User: The target is a bacterial DUF6915 domain-containing protein: MAHPYHHAVSSARTFGGQPEEYLPIHNWFDQTKAHLPDVRHRALLHSSFGIFLCEQVFGATLTLATGRQVPVRLIGEQHVREDMGGEIPTVQDWLGDLPLRPWMTRGAARLSEEGT

The starting nanobody, numbered sequentially along its chain, is: EVQLVESGGGLVQPGGSLRLSCAASGVDVSNSIMGWFRQAPGKGREFVATHIIYEGEERTNYADSVKGRFTISRDNAGNSVYLQMNSLRAEDTAVYYCLFKRLTYGIGSGGTNYWGQGTQVTVSS

Co-folded model of the target and the binder:
Amino acid sequence: MAHPYHHAVSSARTFGGQPEEYLPIHNWFDQTKAHLPDVRHRALLHSSFGIFLCEQVFGATLTLATGRQVPVRLIGEQHVREDMGGEIPTVQDWLGDLPLRPWMTRGAARLSEEGT
Amino acid sequence: EVQLVESGGGLVQPGGSLRLSCAASGVDVSNSIMGWFRQAPGKGREFVATHIIYEGEERTNYADSVKGRFTISRDNAGNSVYLQMNSLRAEDTAVYYCLFKRLTYGIGSGGTNYWGQGTQVTVSS
């Protein structure tokens, strides 16, 4: 699993504290590398929705060893922008051109018995 | 239930050495930070050194003011962290606090810091 230490250093530089305090959040964004072998793994969490999920997992703030509280949303935005050329893609940006497949629906397509 | 017990502080001359120890109980070490912060009279608490265990990897980090002089280590079999302090200077005089922080954050939690009561280090000729 790739080690996102450079993101953690950036977070510590921007928000204070030590890089180690940010690693769980940055590793969380990159956990999808275990499921896709290239940069497309980022479609899963490197988005505005991924940042929303990050807040659900870690809460609204990270409390540093000094007692300072850092908004998790800002940490997530920093991670995604650093990996996405300064942008925060939406789910539509990532998946809007994904071909629809039959398994994406609940109902199986079935031949009508009347299709006669 | 998390308890941290520091030891090893004392009075030492400039250029001398001390070794601080911190024993943690009630903790899971598999994903955690242990480390040292210090507070000099009339100043805020400042970072000294950390030892991280995370996803089977170990890393250390040091304040610039102590790099090359201080070495942090952790007992592989237990819940103890050590700070070897060499080439001590007057500006190293402070109360040194042990930190424990879990890196397995709970749902909706941004982490909890646990602190020892501190051990005094005095560097004086």

Reply: Every structure and binding effect here is a computed prediction rather than a measurement.

User: Would p.Ile52Leu make the binder better?

Reply: Probably not; it looks far worse in the prediction. The binder's Ile52, in CDR2, rests against target Glu20, whereas the leucine mutant cannot be placed reliably on the target. Leucine is just as hydrophobic but branches farther from the backbone, so it may spoil the fit without offering anything new. The starting design remains the incumbent.

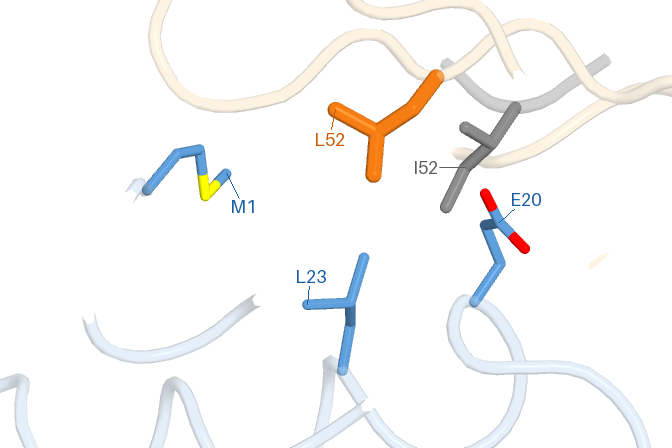
The p.Ile52Leu change near target Met1, Glu20 and Leu23, with the old side chain gray, the new one orange and target residues blue. Here and below, any dashes link polar atoms that lie close in one sampled model; only those that persist from model to model count as bonds in the text.

User: Could you say whether p.Ser30Arg is a favourable change for binding?

Reply: It is predicted to be neutral. Neither serine nor arginine at this CDR1 position keeps in contact with the target, so the added charge has no evident partner. The binder keeps Ser30.

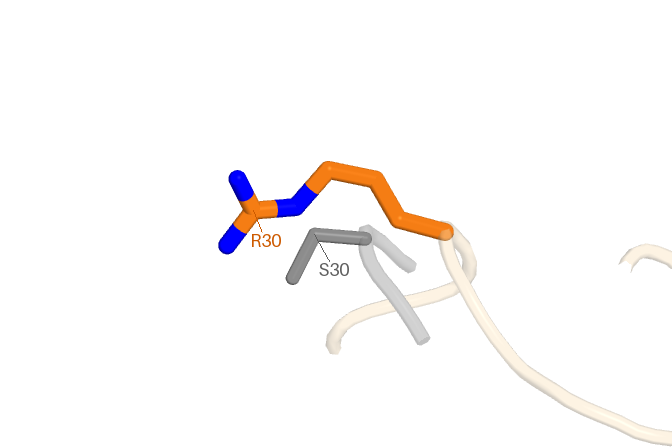
The p.Ser30Arg change, with no target residue close enough to draw.

User: Evaluate p.Thr104Arg: better binder, worse binder, or equivalent?

Reply: About equivalent, as modelled. The binder's Thr104 lies in CDR3 between two residues that touch the target, yet has no lasting contact itself. The longer arginine finds none either, and the incumbent stands.

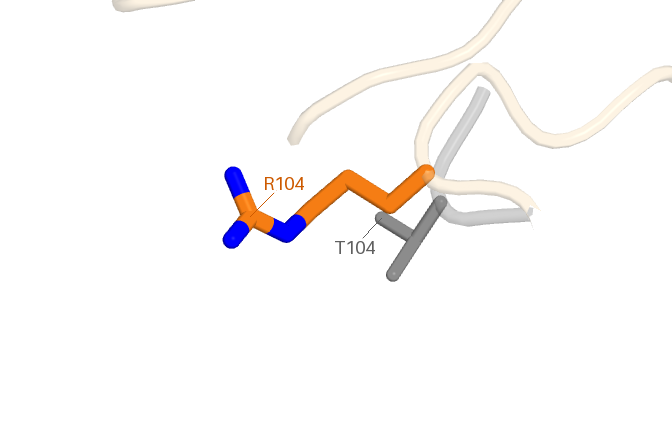
The p.Thr104Arg change, with no target residue in drawing range.

User: Would p.Ile52Asn + p.Ile107His be a step backward for this binder?

Reply: No, a predicted step forward. In CDR2, Asn52 preserves the packing against target Glu20 and adds hydrogen bonds to target Gln18 and Glu20, polar partners that plausibly suit an amide better than a hydrocarbon. In CDR3, Ile107 only grazes target Gln56 and Val57, while His107 forms a backbone-to-backbone hydrogen bond with Val57.

Elsewhere, binder Thr50 gains a hydrogen bond to target Gln18, and binder Gly110 loses its backbone bond to target Phe58. Neither change can take the credit alone, and both enter the new incumbent.

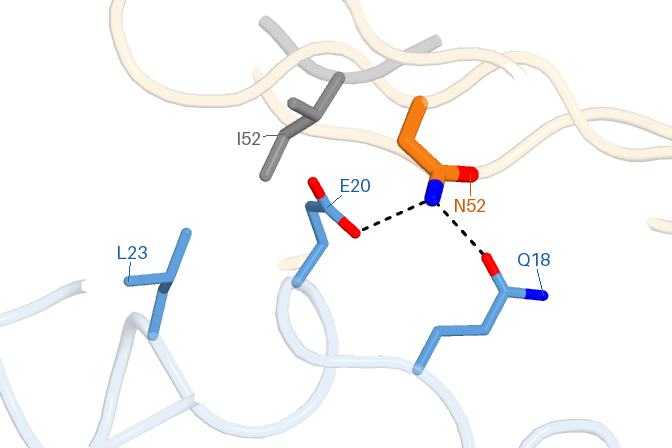
The p.Ile52Asn change beside target Gln18, Glu20 and Leu23.

User: Would p.Lys101Glu make the binder better?

Reply: Probably not; predicted binding is far worse. Lys101 in CDR3 forms a salt bridge with target Glu21 and a hydrogen bond to the backbone of target Thr63. With glutamate, no dependable binding arrangement emerges. The likely cause is the charge reversal, which sets one acid against another and removes a hydrogen-bond donor. Lys101 stays.

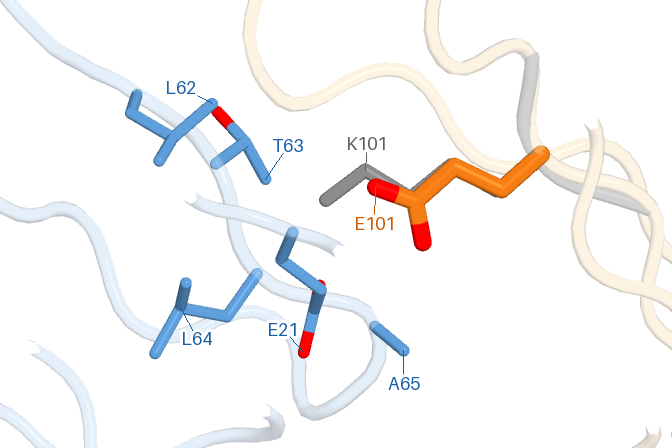
The p.Lys101Glu mutant laid onto the incumbent's pose, near target Glu21, Thr63 and Ala65.

User: Is p.Arg59Lys + p.Gly110Asn favourable for binding the target?

Reply: Neither favourable nor harmful, by prediction. In CDR2, Lys59 retains arginine's hydrogen bond to target Tyr5 and its packing against Tyr5 and Glu20, but lacks the salt bridge to Glu20. In CDR3, Gly110 bonds to the backbone of target Thr63, while Asn110 bonds to the backbones of target Phe58, Thr61 and Thr63 and leans on Leu62. Gain and loss may cancel, or both may matter little. Neither change is kept.

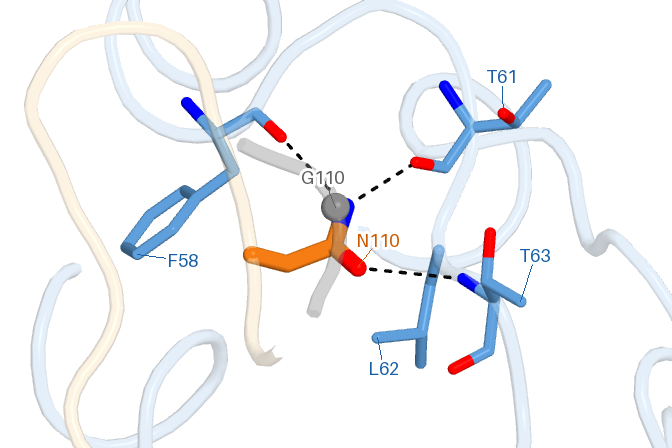
The p.Gly110Asn change beside target Phe58, Thr61, Leu62 and Thr63.

User: Evaluate p.Leu103Phe: better, worse, or equivalent?

Reply: A much worse binder, as computed. Leu103 in CDR3 sits against target Glu20, and the phenylalanine mutant has no convincing placement. A larger, rigid ring may not fit the space that leucine occupies. The incumbent is unchanged.

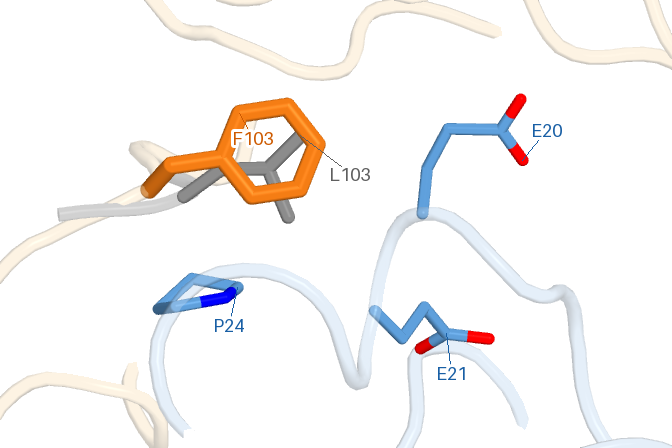
The p.Leu103Phe change near target Glu20, Glu21 and Pro24.

User: Would p.Glu57Arg be a step backward?

Reply: No, the prediction is a step forward. Neither residue at this CDR2 position holds a steady target contact in this comparison, although nearby binder Arg59 gains a hydrogen bond to target Gln18. Trading negative for positive charge may suit a surface bearing target Glu20 and Glu21, but direct contacts at the changed position do not explain the gain. Arg57 joins the incumbent.

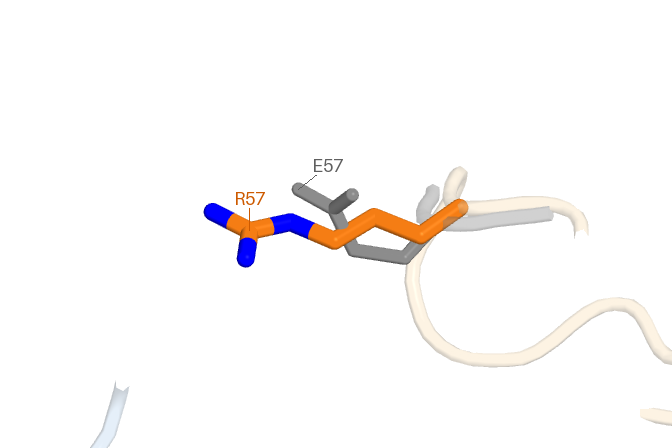
The p.Glu57Arg change, with no target residue near enough to show.

User: Would p.Ile33Val + p.Arg59Gln improve the binder?

Reply: Probably not; it is modelled as far worse. In the incumbent, Ile33 of CDR1 touches target Glu21, while Arg59 of CDR2 hydrogen-bonds to target Gln18 and forms a salt bridge with Glu20. The mutant has no trustworthy pose. Valine shortens one side chain and glutamine removes the other's charge, so either or both could be responsible. Both changes are dropped.

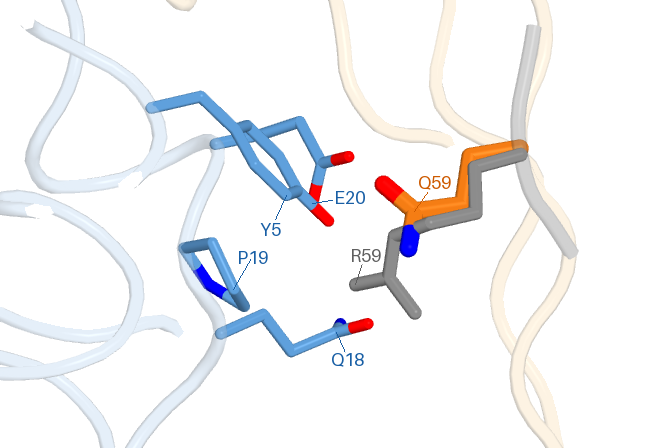
The p.Arg59Gln change laid onto the incumbent's pose, near target Tyr5, Gln18, Pro19 and Glu20.

User: Could you say whether p.Tyr105Phe + p.Ser109Lys favours binding?

Reply: No, this CDR3 pair is predicted to be unfavourable. Binder Tyr105 hydrogen-bonds to the backbone of target Glu21 and nestles against target Pro24, Phe58 and Leu62. Phenylalanine, lacking the hydroxyl, keeps only the Pro24 and Phe58 contacts. Binder Ser109 brushes target Val57, Phe58 and Gly59, whereas Lys109 has no stable partner. The missing hydroxyl is a plausible cause, but its effect is not isolated. The incumbent stays.

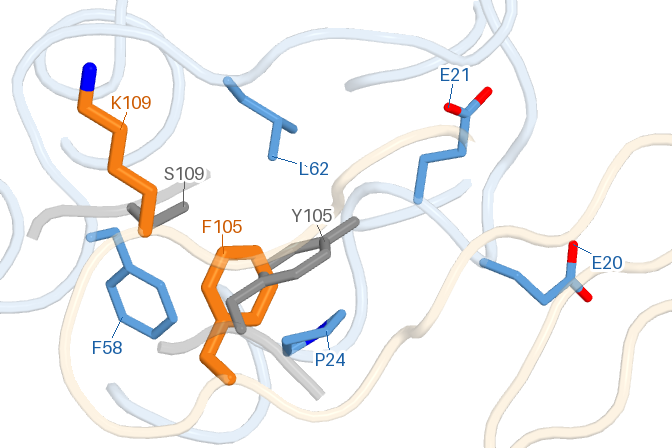
The p.Tyr105Phe + p.Ser109Lys changes with target Glu20, Glu21, Pro24, Phe58 and Leu62.

User: Evaluate p.Ser30Arg on the present incumbent: better, worse, or equivalent?

Reply: Equivalent again in the prediction. Even with Asn52, Arg57 and His107 in the binder, this CDR1 position makes no persistent target contact with either side chain. Serine is retained.

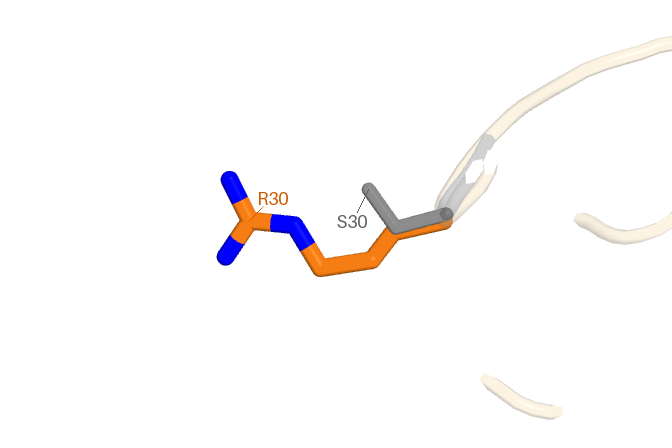
The p.Ser30Arg change, with no target residue close enough to appear.

User: Would p.Tyr54Met set this binder back?

Reply: Yes, predicted binding worsens sharply. Tyr54 in CDR2 lies against Leu23, Pro24 and Asn27 on a target helix and hydrogen-bonds to Asn27. Methionine touches target Glu20, Leu23 and Pro24 but loses Asn27 entirely. Binder Arg59 and Asn61 also lose contacts with target Gln18, though binder Leu99 gains one with target Ala65. A flexible thioether seems a poor substitute for a ring with a hydrogen-bonding tip, and Tyr54 stays.

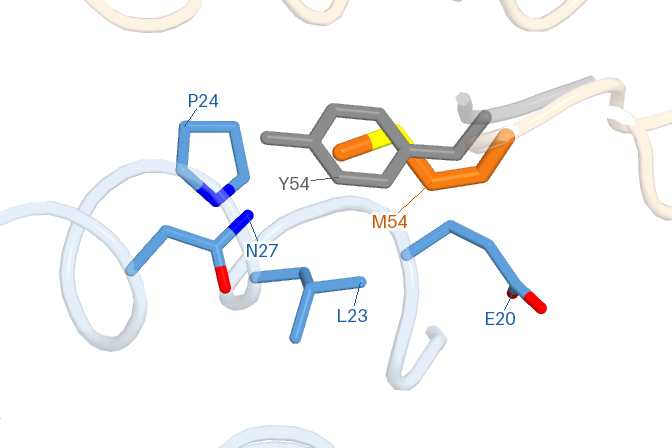
The p.Tyr54Met change beside target Glu20, Leu23, Pro24 and Asn27.

User: Would p.Gly108Ile make the binder better?

Reply: Probably not; it looks far worse as modelled. Gly108 in CDR3 shares a backbone hydrogen bond with target Val57, and isoleucine replaces that bond with packing. Binder Tyr105 also loses its bond to target Glu21, and binder Asn113 its packing against target Ala65. A bulky, branched residue may disturb a loop shape that glycine allows. The change is discarded.

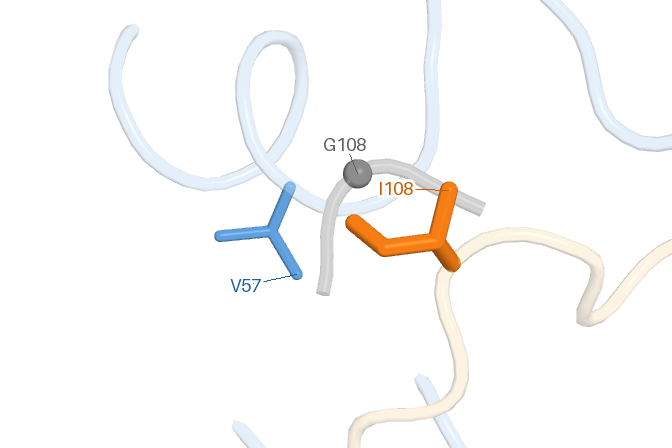
The p.Gly108Ile change beside target Val57, with the old binder laid onto the new pose.

User: Is p.Leu103Glu + p.Gly108Leu favourable for binding?

Reply: No, it is computed to be strongly unfavourable. The incumbent's CDR3 meets target Glu20 through Leu103 and target Val57 through the Gly108 backbone, while the mutant cannot be positioned with confidence. The new glutamate may repel the target's acids, and the new leucine may restrict the loop, but the two effects cannot be separated. Neither change is carried forward.

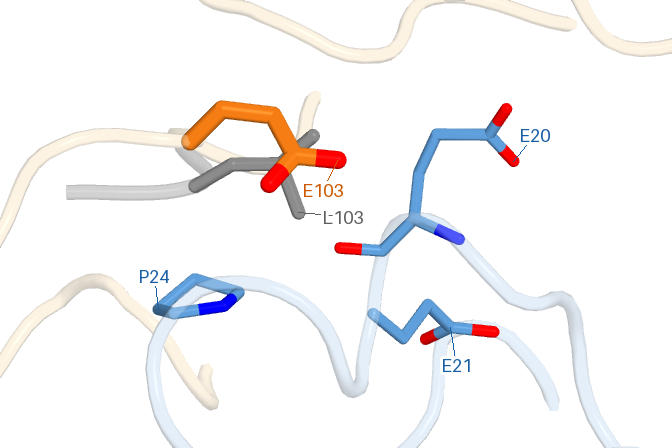
The p.Leu103Glu change laid onto the incumbent's pose, near target Glu20, Glu21 and Pro24.

User: Evaluate p.Arg102Pro: better binder, worse binder, or equivalent?

Reply: A better binder, by prediction. Neither arginine nor proline at this CDR3 position steadily touches the target. However, binder Lys101 gains packing against target Ala65, and binder Gly110 gains a backbone hydrogen bond with target Thr63. Proline limits backbone motion, so it may help indirectly by holding the loop in a suitable shape. This mutant becomes the incumbent.

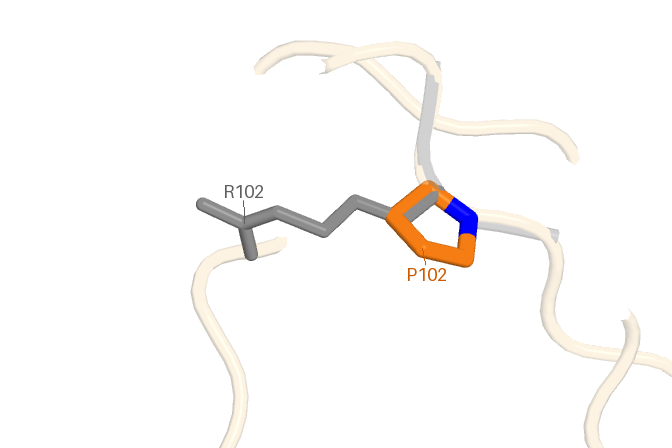
The p.Arg102Pro change, with no target residue within drawing distance.

User: Would p.Tyr54Arg + p.Tyr105Trp be a step backward?

Reply: Yes, expected binding worsens greatly. Tyr54 in CDR2 contacts target Leu23 and Pro24 and bonds to Asn27. Tyr105 in CDR3 contacts target Glu21, Pro24, Phe58 and Leu62 and bonds to the Glu21 backbone. Replacing both leaves no reliable pose. Arginine gives up an aromatic ring, and tryptophan adds bulk without a hydroxyl, so either might spoil the fit. Both tyrosines stay.

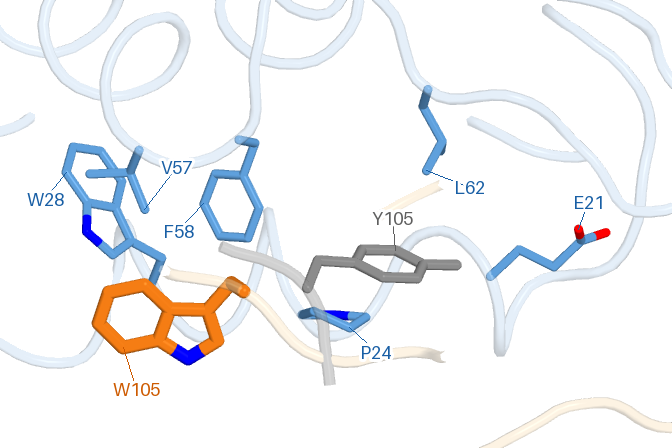
The p.Tyr105Trp change among target Glu21, Pro24, Trp28, Val57, Phe58 and Leu62.

User: Would p.Gly106Ser make the binder better?

Reply: Probably not; predicted binding looks unchanged. Gly106 in CDR3 skims target Val57 and Phe58, and serine skims only Val57. Binder Tyr105 loses packing against target Glu21, and binder His107 loses its backbone bond to target Val57, apparently at little cost. The incumbent keeps glycine.

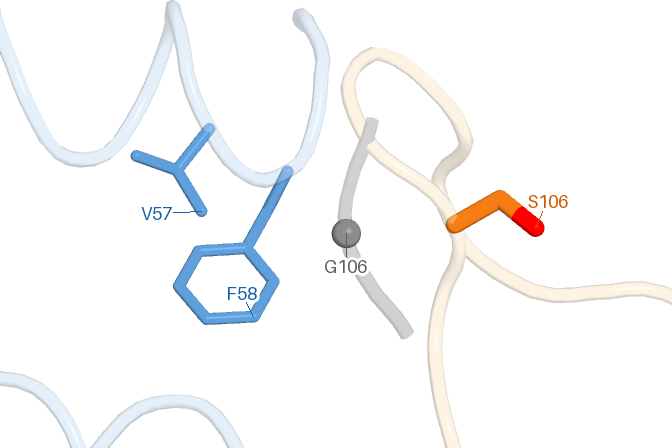
The p.Gly106Ser change beside target Val57 and Phe58.

User: Could you say whether p.Leu103Thr is a favourable change?

Reply: No, it is predicted to be highly unfavourable. Threonine keeps this CDR3 position's contact with target Glu20 and adds Leu23, but the binder shifts. Its Ile33 now touches target Glu20, and its Tyr105 reaches target Asn27 and Trp28. Meanwhile, binder Tyr105 loses its bond to target Glu21, and binder Tyr54 and Lys101 lose packing against target Pro24 and Ala65, respectively. The smaller, polar residue appears to seat the binder less well despite the new contacts. Leu103 stays.

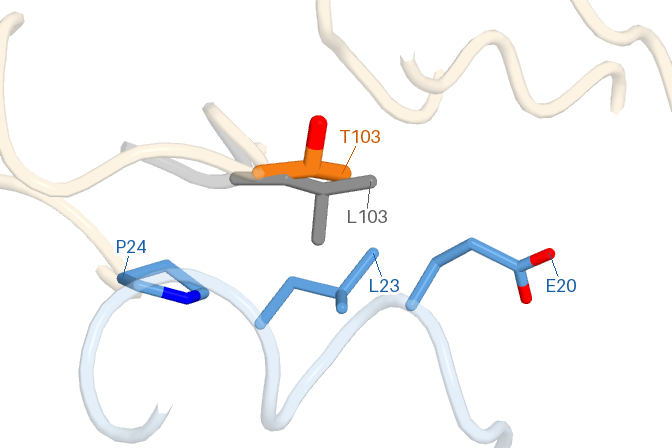
The p.Leu103Thr change near target Glu20, Leu23 and Pro24, with the old binder laid onto the new pose.

User: Which design is best overall, and what does this target want from a binder?

Reply: The best carries p.Ile52Asn + p.Glu57Arg + p.Arg102Pro + p.Ile107His and is predicted to bind far better than the start, with a confidently modelled interface. Its sequence is: EVQLVESGGGLVQPGGSLRLSCAASGVDVSNSIMGWFRQAPGKGREFVATHNIYEGRERTNYADSVKGRFTISRDNAGNSVYLQMNSLRAEDTAVYYCLFKPLTYGHGSGGTNYWGQGTQVTVSS

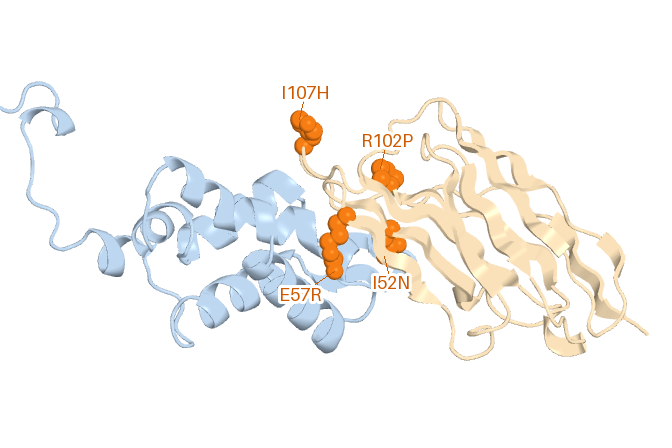
The whole final complex, with the target pale blue, the binder pale orange and side chains that differ from the start as orange spheres.

Around target Gln18, Glu20 and Glu21, the predictions favour polar and positive partners. Binder Thr50, Asn52 and Asn61 supply hydrogen bonds, and Arg59 and Lys101 supply salt bridges. Arginine is also preferred to glutamate at binder position 57, where it touches target Tyr5 in the final complex.

For packing, they favour leucine at binder position 103 and tyrosines at 54 and 105, whose rings meet target Pro24 and whose hydroxyls can hydrogen-bond. Binder His107, Gly108 and Gly110 pair with the target's backbone at Val57, Phe58 and Thr63, perhaps helped by binder Pro102, while binder Phe37 and Asn113 cover target Ala65.

The predictions argue against leucine at binder position 52, methionine at 54, an acid at 101, phenylalanine or threonine at 103, and bulk at 108. Paired changes that remove Tyr105 also fare poorly, and arginine at the noncontacting positions 30 and 104 brings no expected benefit.